# Side-chain replacements in a minibinder against a SnoaL-like domain

A binder at this site has to suit two kinds of surface at once. The target, a SnoaL-like domain-containing protein, presents a helical face where alanines and leucines lie among charged residues, and beside it a polar amino-terminal segment with exposed hydroxyl and backbone groups. A 63-residue minibinder meets both, mainly through two helices. All structures and outcomes here are computed, and real binding may differ.

Target sequence: MSKTSPEQNKALVLAAFDTLFNKRDYAAAERFWSDKYIQHSAHIEPGRDGLFNLIRSIPDSLRYEHGPILAEGDYVIVHGRFSGHGRPAAWIAADIVRIENGKLAEHWDVLQDEANQAESKSGLPMFGDRFPA

Starting binder sequence: SVREEDMSPTLRDFYEDLRDYVEERPDDPDFVDILAEAALFFLEDDPEAQAMLRQGLAELRAQ

Each trial is compared with the baseline, the best design so far. Replaced residues always belong to the binder, and the partners they touch belong to the target.

## Trial 1: Asp17 to Asn, Arg25 to Ile, Asp33 to Asn, Ala38 to Gly

On the first helix, Asp17 hydrogen-bonds to target Ser5, including its backbone, and touches Thr4 and Gln8. Loop residue Arg25 rests on target Met1. On the second helix, Asp33 grazes target Arg31 and Ala38 sits against Ala11 and Leu12. Consider these four replacements together, which are predicted to worsen binding greatly.

The variant has no reliable placement on the target. Lost charge at 17 or a helix loosened by glycine could contribute, but neither is tested alone.

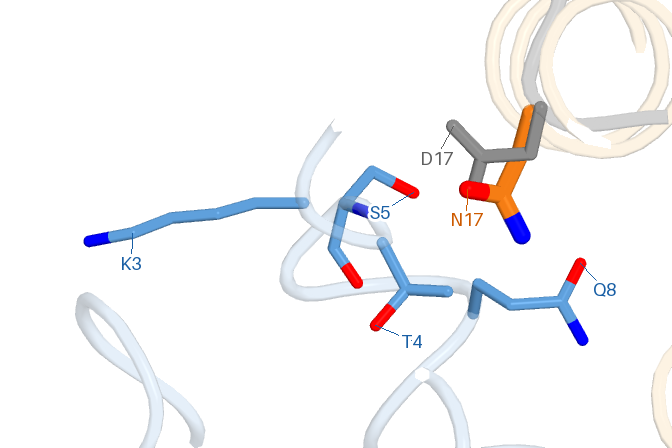
Asp17 to Asn, overlaid on the baseline pose near target Thr4, Ser5 and Gln8, with the old side chain gray, the new one orange and target residues blue. Only one of the repeated predictions is pictured each time, with dashes for its possible hydrogen bonds; the text counts only contacts that most of the models share.

## Trial 2: Phe14 to Tyr, Asp17 to Asn, Arg25 to Tyr, Phe41 to Ser

Phe14 lies against target Glu7, Gln8 and Ala11, and Phe41 covers Leu14, Ala15 and Asp18. Asp17 and Arg25 hold target Ser5 and Met1. The predicted affinity of this variant, set against the baseline, comes out far behind.

No convincing complex forms in the model. Serine gives up a broad nonpolar surface, one plausible cause among several.

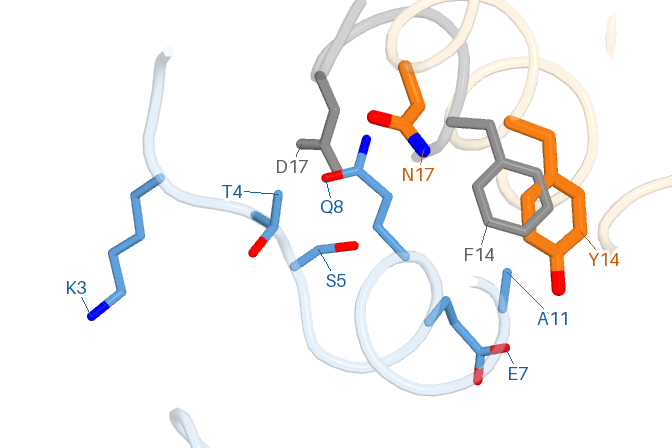
Asp17 to Asn and Phe14 to Tyr, with target Ser5, Glu7, Gln8 and Ala11.

## Trial 3: Asp20 to Asn

Asp20, on the first helix, touches target Ser2. Under its replacement by Asn, predicted binding is much worse.

The binder's position becomes uncertain. The change removes a charge while keeping nearly the same shape, and the modest original contact does not explain so large an effect.

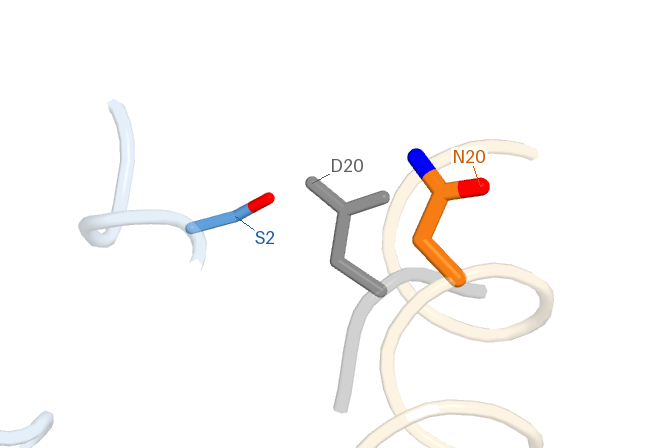
Asp20 to Asn beside target Ser2.

## Trial 4: Thr10 to Glu, Asp20 to His, Asp30 to Glu, Phe42 to Val

Thr10 touches target Glu7, Asp20 touches Ser2, and Asp30 brushes Arg31. Phe42 spreads over target Lys10, Ala11 and Leu14. Consider this combination, which is expected to weaken binding sharply.

The model finds no dependable pose. Glutamate at 10 may repel target Glu7, and valine has much less reach than phenylalanine, but their effects cannot be separated.

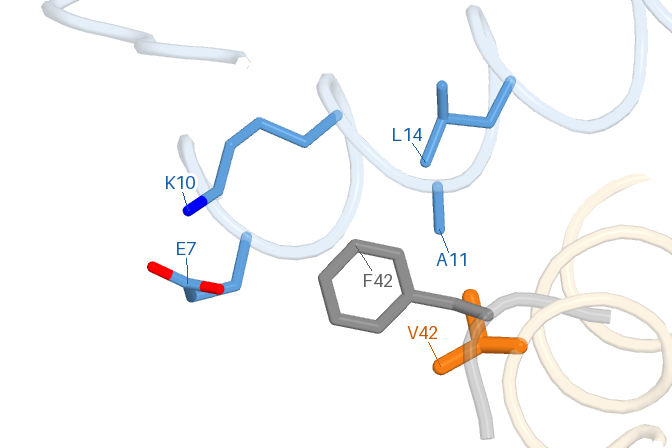
Phe42 to Val, with target Glu7, Lys10, Ala11 and Leu14.

## Trial 5: Asp17 to Glu, Phe31 to Gln, Ile34 to Gln, Phe41 to Tyr

Asp17 bonds to target Ser5. Phe31 leans on target Asn101, Gly102 and Lys103, Ile34 on Arg31 and Phe32, and Phe41 on Leu14, Ala15 and Asp18. The variant's computed affinity falls far behind the baseline's.

Its docking is unresolved. Three hydrophobic side chains become more polar while the acid at 17 lengthens, so both packing and hydrogen-bond geometry may suffer.

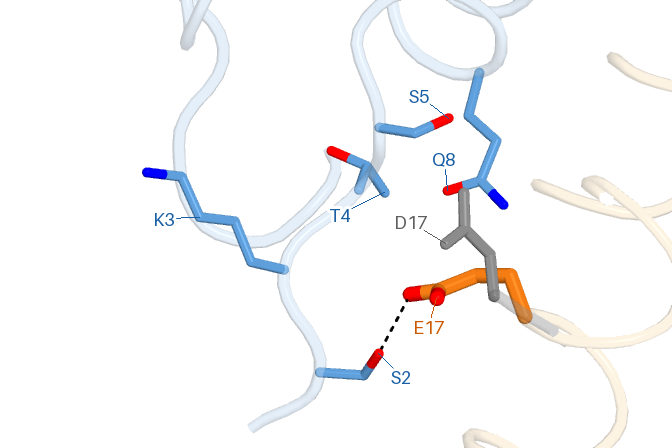
Asp17 to Glu, with target Thr4, Ser5 and Gln8.

## Trial 6: Phe14 to Tyr, Arg25 to Glu, Ile34 to Asp, Ala39 to Leu

Phe14 contacts target Glu7, Gln8 and Ala11, Arg25 contacts Met1, and Ile34 contacts Arg31 and Phe32. Ala39 only skims target Gln8 and Ala11. Under these replacements, modelled binding is far worse.

No trustworthy pose emerges. A carboxylate against target Phe32 or crowding at binder position 39 could be responsible.

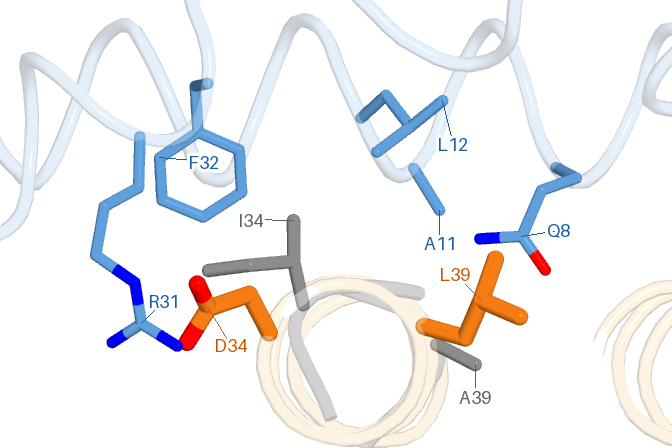
Ile34 to Asp and Ala39 to Leu, overlaid on the baseline pose near target Gln8, Ala11, Arg31 and Phe32.

## Trial 7: Arg25 to Val

Arg25 reaches from the binder's loop to target Met1. Consider valine here, which is predicted to leave binding about the same.

Val25 makes no lasting contact with the target, suggesting that the arginine's contact contributes little. The starting design remains the baseline.

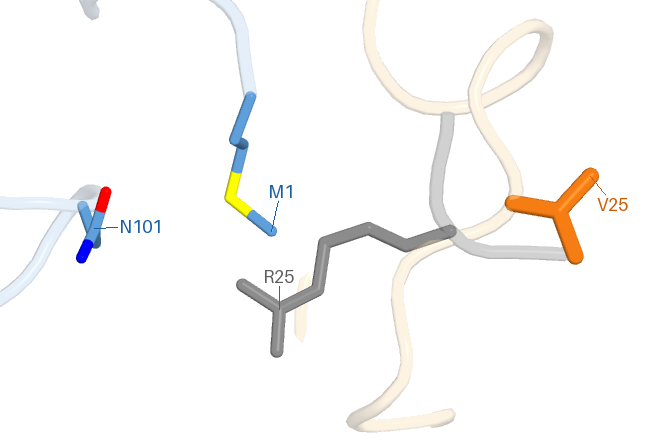
Arg25 to Val, with target Met1 and Asn101.

## Trial 8: Phe42 to Tyr

Phe42, on the second helix, lies over target Lys10, Ala11 and Leu14. The predicted affinity of the Tyr variant, set against the baseline, comes out ahead.

Tyr42 keeps that packing and adds hydrogen bonds to target Glu7 and Lys10. Tyrosine probably suits this border of the nonpolar patch because its ring covers the hydrocarbon while its hydroxyl can meet charged neighbors. This variant becomes the baseline.

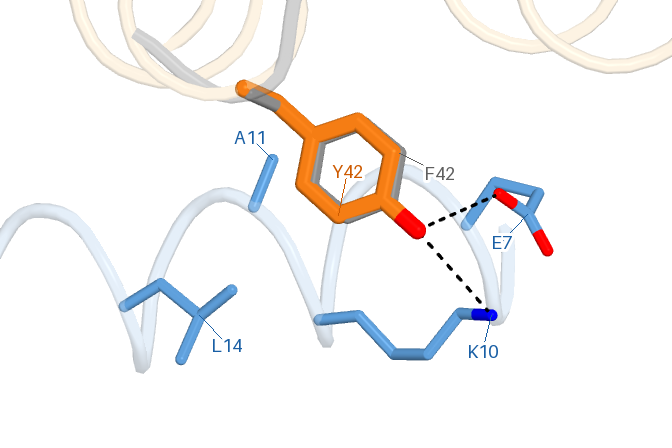
Phe42 to Tyr, with target Glu7, Lys10, Ala11 and Leu14.

## Trial 9: Asp13 to Asn

Asp13, on the first helix, touches target Ser5 and Glu7. Under the change to Asn, expected binding is worse.

Asn13 keeps the Glu7 contact but loses Ser5. The start of a helix carries partial positive charge, so an acid may suit this end of the target's helix better than a neutral amide. Asp13 stays.

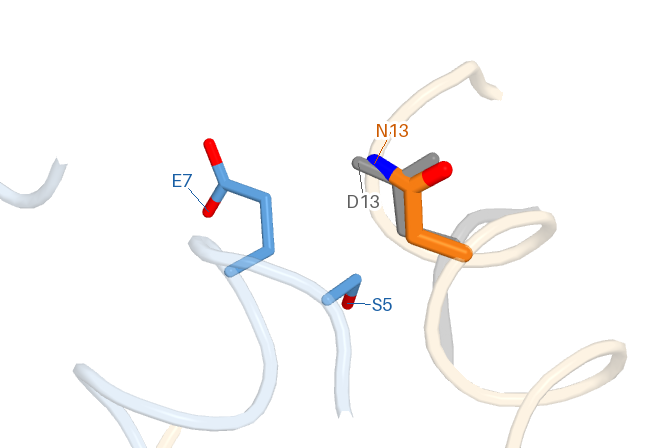
Asp13 to Asn, with target Ser5 and Glu7.

## Trial 10: Asp17 to Leu

Asp17 touches target Thr4 and hydrogen-bonds to Ser5, backbone included. Consider leucine in its place, which is predicted to worsen binding severely.

The model can no longer place the binder with confidence. Leucine resembles aspartate in shape but its side chain cannot accept hydrogen bonds, so it likely leaves the polar groups of target Ser5 without a partner.

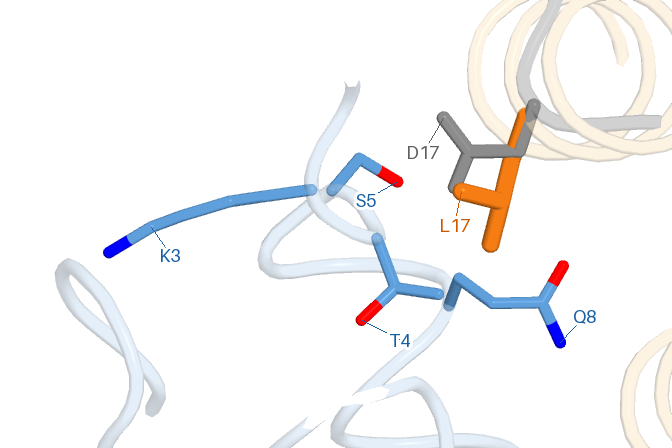
Asp17 to Leu, overlaid on the baseline pose near target Thr4, Ser5 and Gln8.

## Trial 11: Asp20 to Asn, Tyr21 to Gln, Arg25 to Asn, Phe31 to Gly

Asp20 touches target Ser2, while Tyr21 bonds to the Ser2 backbone and rests on Thr4. In this baseline, Arg25 grazes target Asn101 and Phe31 lies against Asn101 and Gly102. The variant's modelled affinity comes out ahead of the baseline's.

The backbone of Asn20 now hydrogen-bonds to target Ser2, as does Asn25. Gln21 keeps the bond to the Ser2 backbone and meets target Met1, which also gains contact with binder Leu35 and, faintly, Gly31. Binder Asp13 loses its contact with target Ser5, and binder Glu24 loses its packing and backbone-directed bond at Ser2.

Smaller side chains may let the target's amino terminus settle among polar partners, though no single replacement can take the credit. Asp20 to Asn, very unfavorable alone in trial 3, evidently depends on its context. All four join Tyr42 in the new baseline.

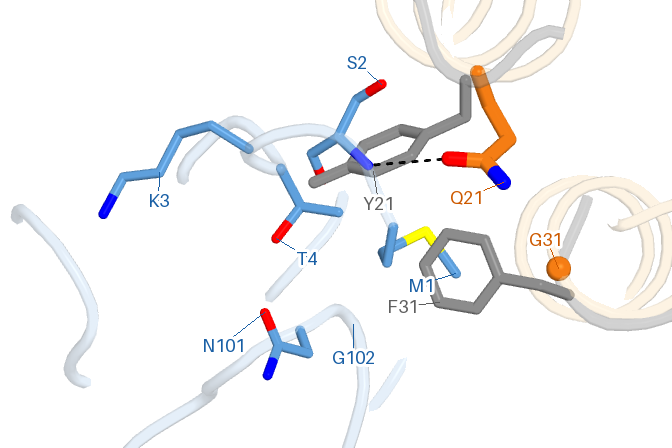
Tyr21 to Gln and Phe31 to Gly, with target Met1, Ser2, Thr4, Asn101 and Gly102.

## Trial 12: Glu37 to Asp

Glu37, on the second helix, forms a salt bridge with target Arg31 and touches Phe32. Under the change to Asp, predicted binding is essentially unaffected.

The shorter acid holds neither contact steadily. An exposed salt bridge competes with water, which may explain why its loss costs so little. The baseline keeps Glu37.

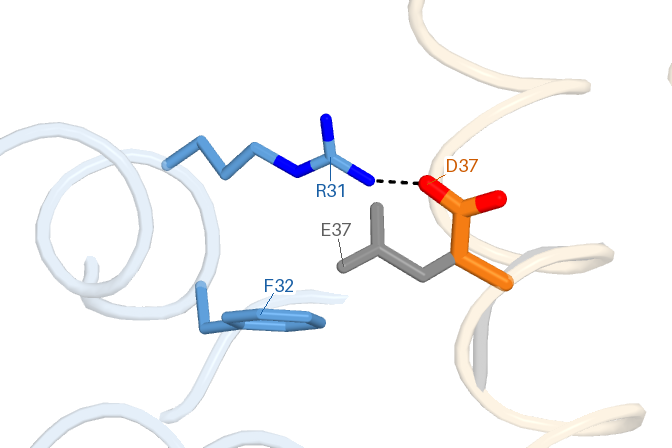
Glu37 to Asp, with target Arg31 and Phe32.

## Trial 13: Leu35 to Lys, Ala38 to Leu, Ala39 to Pro, Phe41 to Met

Leu35 contacts target Met1, Gln8 and Leu12, and its backbone bonds to Gln8. Ala38 faces target Ala11 and Leu12, Ala39 skims Gln8 and Ala11, and Phe41 covers Leu14, Ala15 and Asp18. Consider this set, which is expected to worsen binding greatly.

The variant lacks a credible pose. Proline may bend the second helix, lysine brings charge to nonpolar partners, and leucine at 38 may be too bulky.

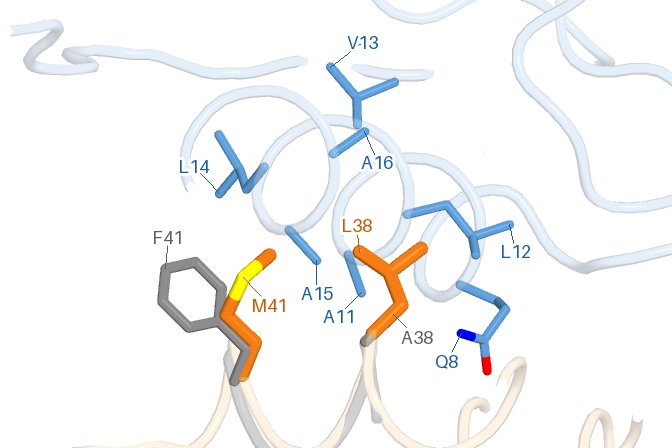
Phe41 to Met and Ala38 to Leu, overlaid on the baseline pose near target Ala11, Leu12, Leu14 and Ala15.

## Trial 14: Gln21 to Asn, Asp30 to Arg, Asp33 to Ser, Ala38 to Val

Gln21 touches target Met1 and bonds to the Ser2 backbone. Asp30 and Asp33 brush target Arg31, and Ala38 meets Ala11 and Leu12. The computed affinity of this variant, set against the baseline, comes out far behind.

No settled arrangement is found. Branched valine may crowd the helices, or arginine at 30 may repel target Arg31, but the trial cannot distinguish these possibilities.

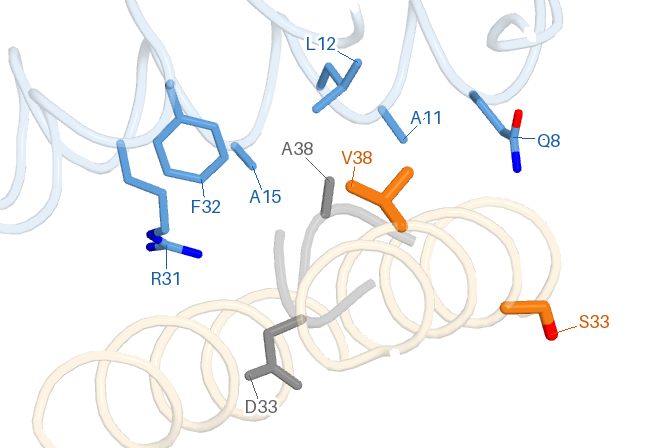
Ala38 to Val and Asp33 to Ser, with target Ala11, Leu12, Arg31 and Phe32.

## Trial 15: Ala38 to Ser

The methyl group of Ala38 sits against target Ala11 and Leu12. Under the change to Ser, modelled binding is about the same.

Ser38 keeps both contacts. A small, neutral hydroxyl apparently fits without adding anything useful, and Ala38 stays.

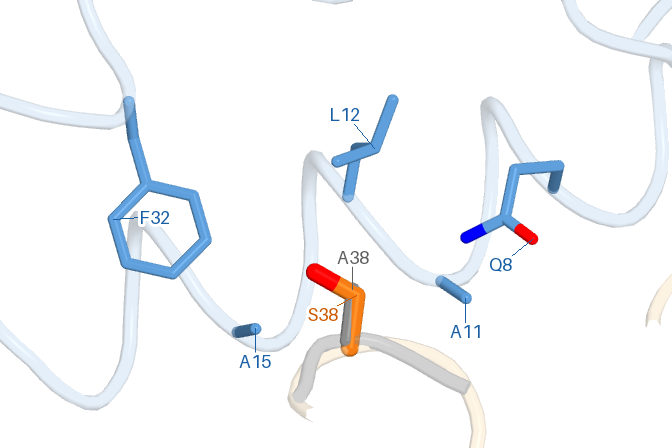
Ala38 to Ser, with target Ala11, Leu12 and Ala15.

## Trial 16: Asp17 to Glu, Asn25 to Gln, Asp33 to Tyr, Ala39 to Tyr

Asp17 bonds to target Ser5 and touches Thr4 and Gln8, while Asn25 bonds to Ser2. Asp33 grazes target Arg31, and Ala39 grazes Gln8 and Ala11. Consider these replacements, which are predicted to weaken binding substantially.

Glu17 retains only the Gln8 contact. Gln25 and Tyr33 have no stable partners, while Tyr39 lies against target Gln8 and Ala11. Binder Asp13 shifts from target Glu7 to bond with Ser5 and Gln8, and binder Asp28 pairs with target Arg31. Binder Thr10 and Asn20 lose their bonds to target Glu7 and Ser2.

The new contacts seem not to compensate for the disturbed hold on the amino-terminal segment. Side-chain length at 17 may matter as well as charge, although it is not isolated here.

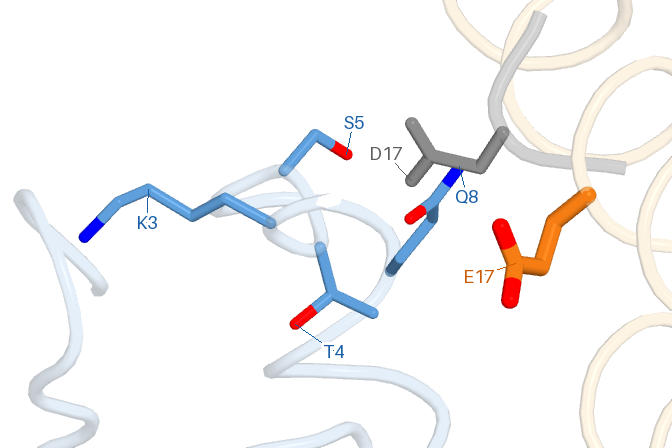
Asp17 to Glu, with target Lys3, Thr4, Ser5 and Gln8.

## Trial 17: Asn25 to His

Asn25 hydrogen-bonds from the loop to target Ser2. The expected affinity of the His variant comes out roughly even with the baseline's.

His25 bonds to the Ser2 backbone and rests against target Met1 and Ser2. One polar contact appears to substitute for another at a position that also tolerated valine earlier. Asn25 stays.

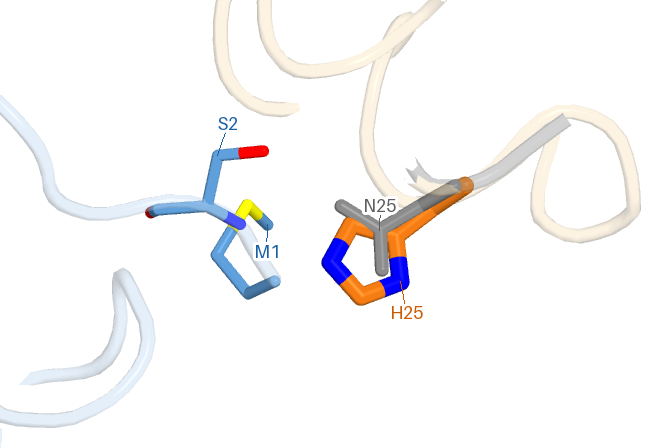
Asn25 to His, with target Met1 and Ser2.

## Trial 18: Phe14 to Tyr, Asp30 to Ser, Leu35 to Phe, Tyr42 to Leu

Phe14 contacts target Glu7, Gln8 and Ala11, Asp30 brushes Arg31, and Leu35 meets Met1, Gln8 and Leu12. Tyr42 bonds to target Lys10 and covers Ala11 and Leu14. Under these replacements, predicted binding is much worse.

The pose becomes unreliable. Leucine at 42 has neither ring nor hydroxyl, and added bulk at 14 and 35 may not fit. Phe14 to Tyr appears only in such combinations, so its own effect remains unknown.

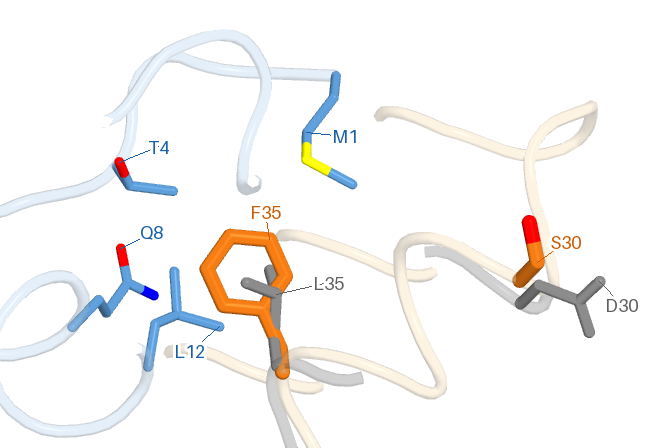
Leu35 to Phe and Asp30 to Ser, with target Met1, Thr4, Gln8 and Leu12.

## Trial 19: Ala38 to Asp

Ala38 faces the nonpolar pair of target Ala11 and Leu12. Consider aspartate here, which is predicted to worsen binding drastically.

The model gives no secure placement. Since serine is tolerated, the likely difficulty is burying a larger, charged group against hydrocarbon. The baseline is unchanged.

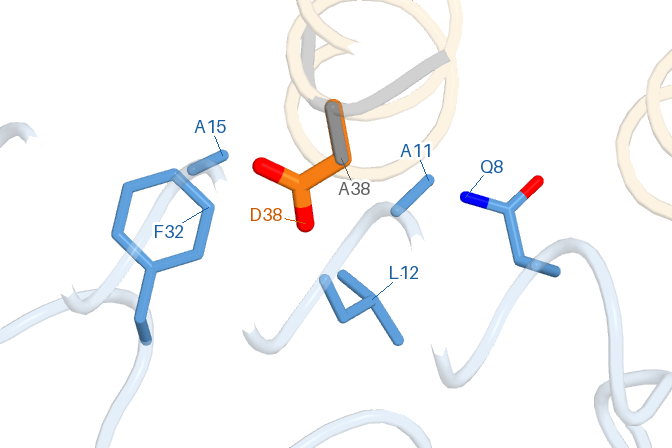
Ala38 to Asp, overlaid on the baseline pose near target Ala11, Leu12 and Ala15.

## The resulting design

The best design comes from trial 11 and carries Asp20 to Asn, Tyr21 to Gln, Arg25 to Asn, Phe31 to Gly and Phe42 to Tyr. Its interface is modelled with confidence, and its predicted binding is far better than the starting design's.

Final binder sequence: SVREEDMSPTLRDFYEDLRNQVEENPDDPDGVDILAEAALFYLEDDPEAQAMLRQGLAELRAQ

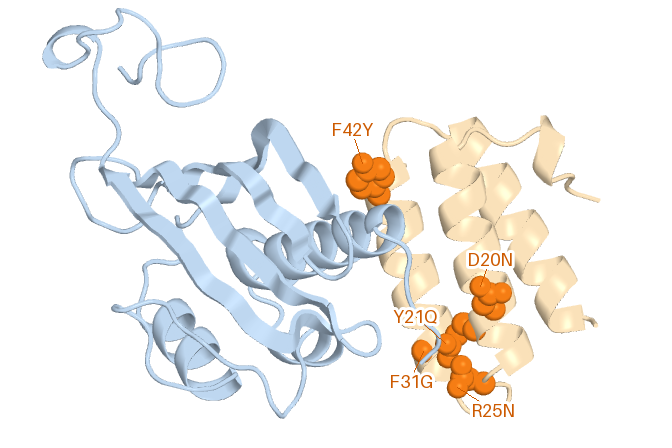
The whole final complex, with the target pale blue, the binder pale orange and side chains that differ from the start as orange spheres.

## What this target wants from a binder

Along the target's helical face, the predictions favor nonpolar packing with a polar rim. Binder Phe14, Ile34, Leu35 and Phe41 supply much of that packing, although none is tested alone. Position 38 suits a small, uncharged side chain, Ala or Ser, against target Ala11 and Leu12. Position 42 suits tyrosine, which covers target Ala11 and Leu14 and hydrogen-bonds to Lys10.

At the amino-terminal segment, the predictions favor short acids at binder positions 13 and 17, with Asp17 bonding to target Ser5. They also favor Asn20, Gln21, Asn25 and Gly31 as a set around target Met1 and Ser2. Binder positions 25 and 37 tolerate the single replacements tried.

The changes to avoid, according to the predictions, are a hydrophobic side chain at 17, a carboxylate at 38, neutralizing Asp13, and introducing Asn20 on its own. Every combination that alters Phe14, Ile34, Leu35 or Phe41 also fares badly in the model, which argues for preserving that packing surface.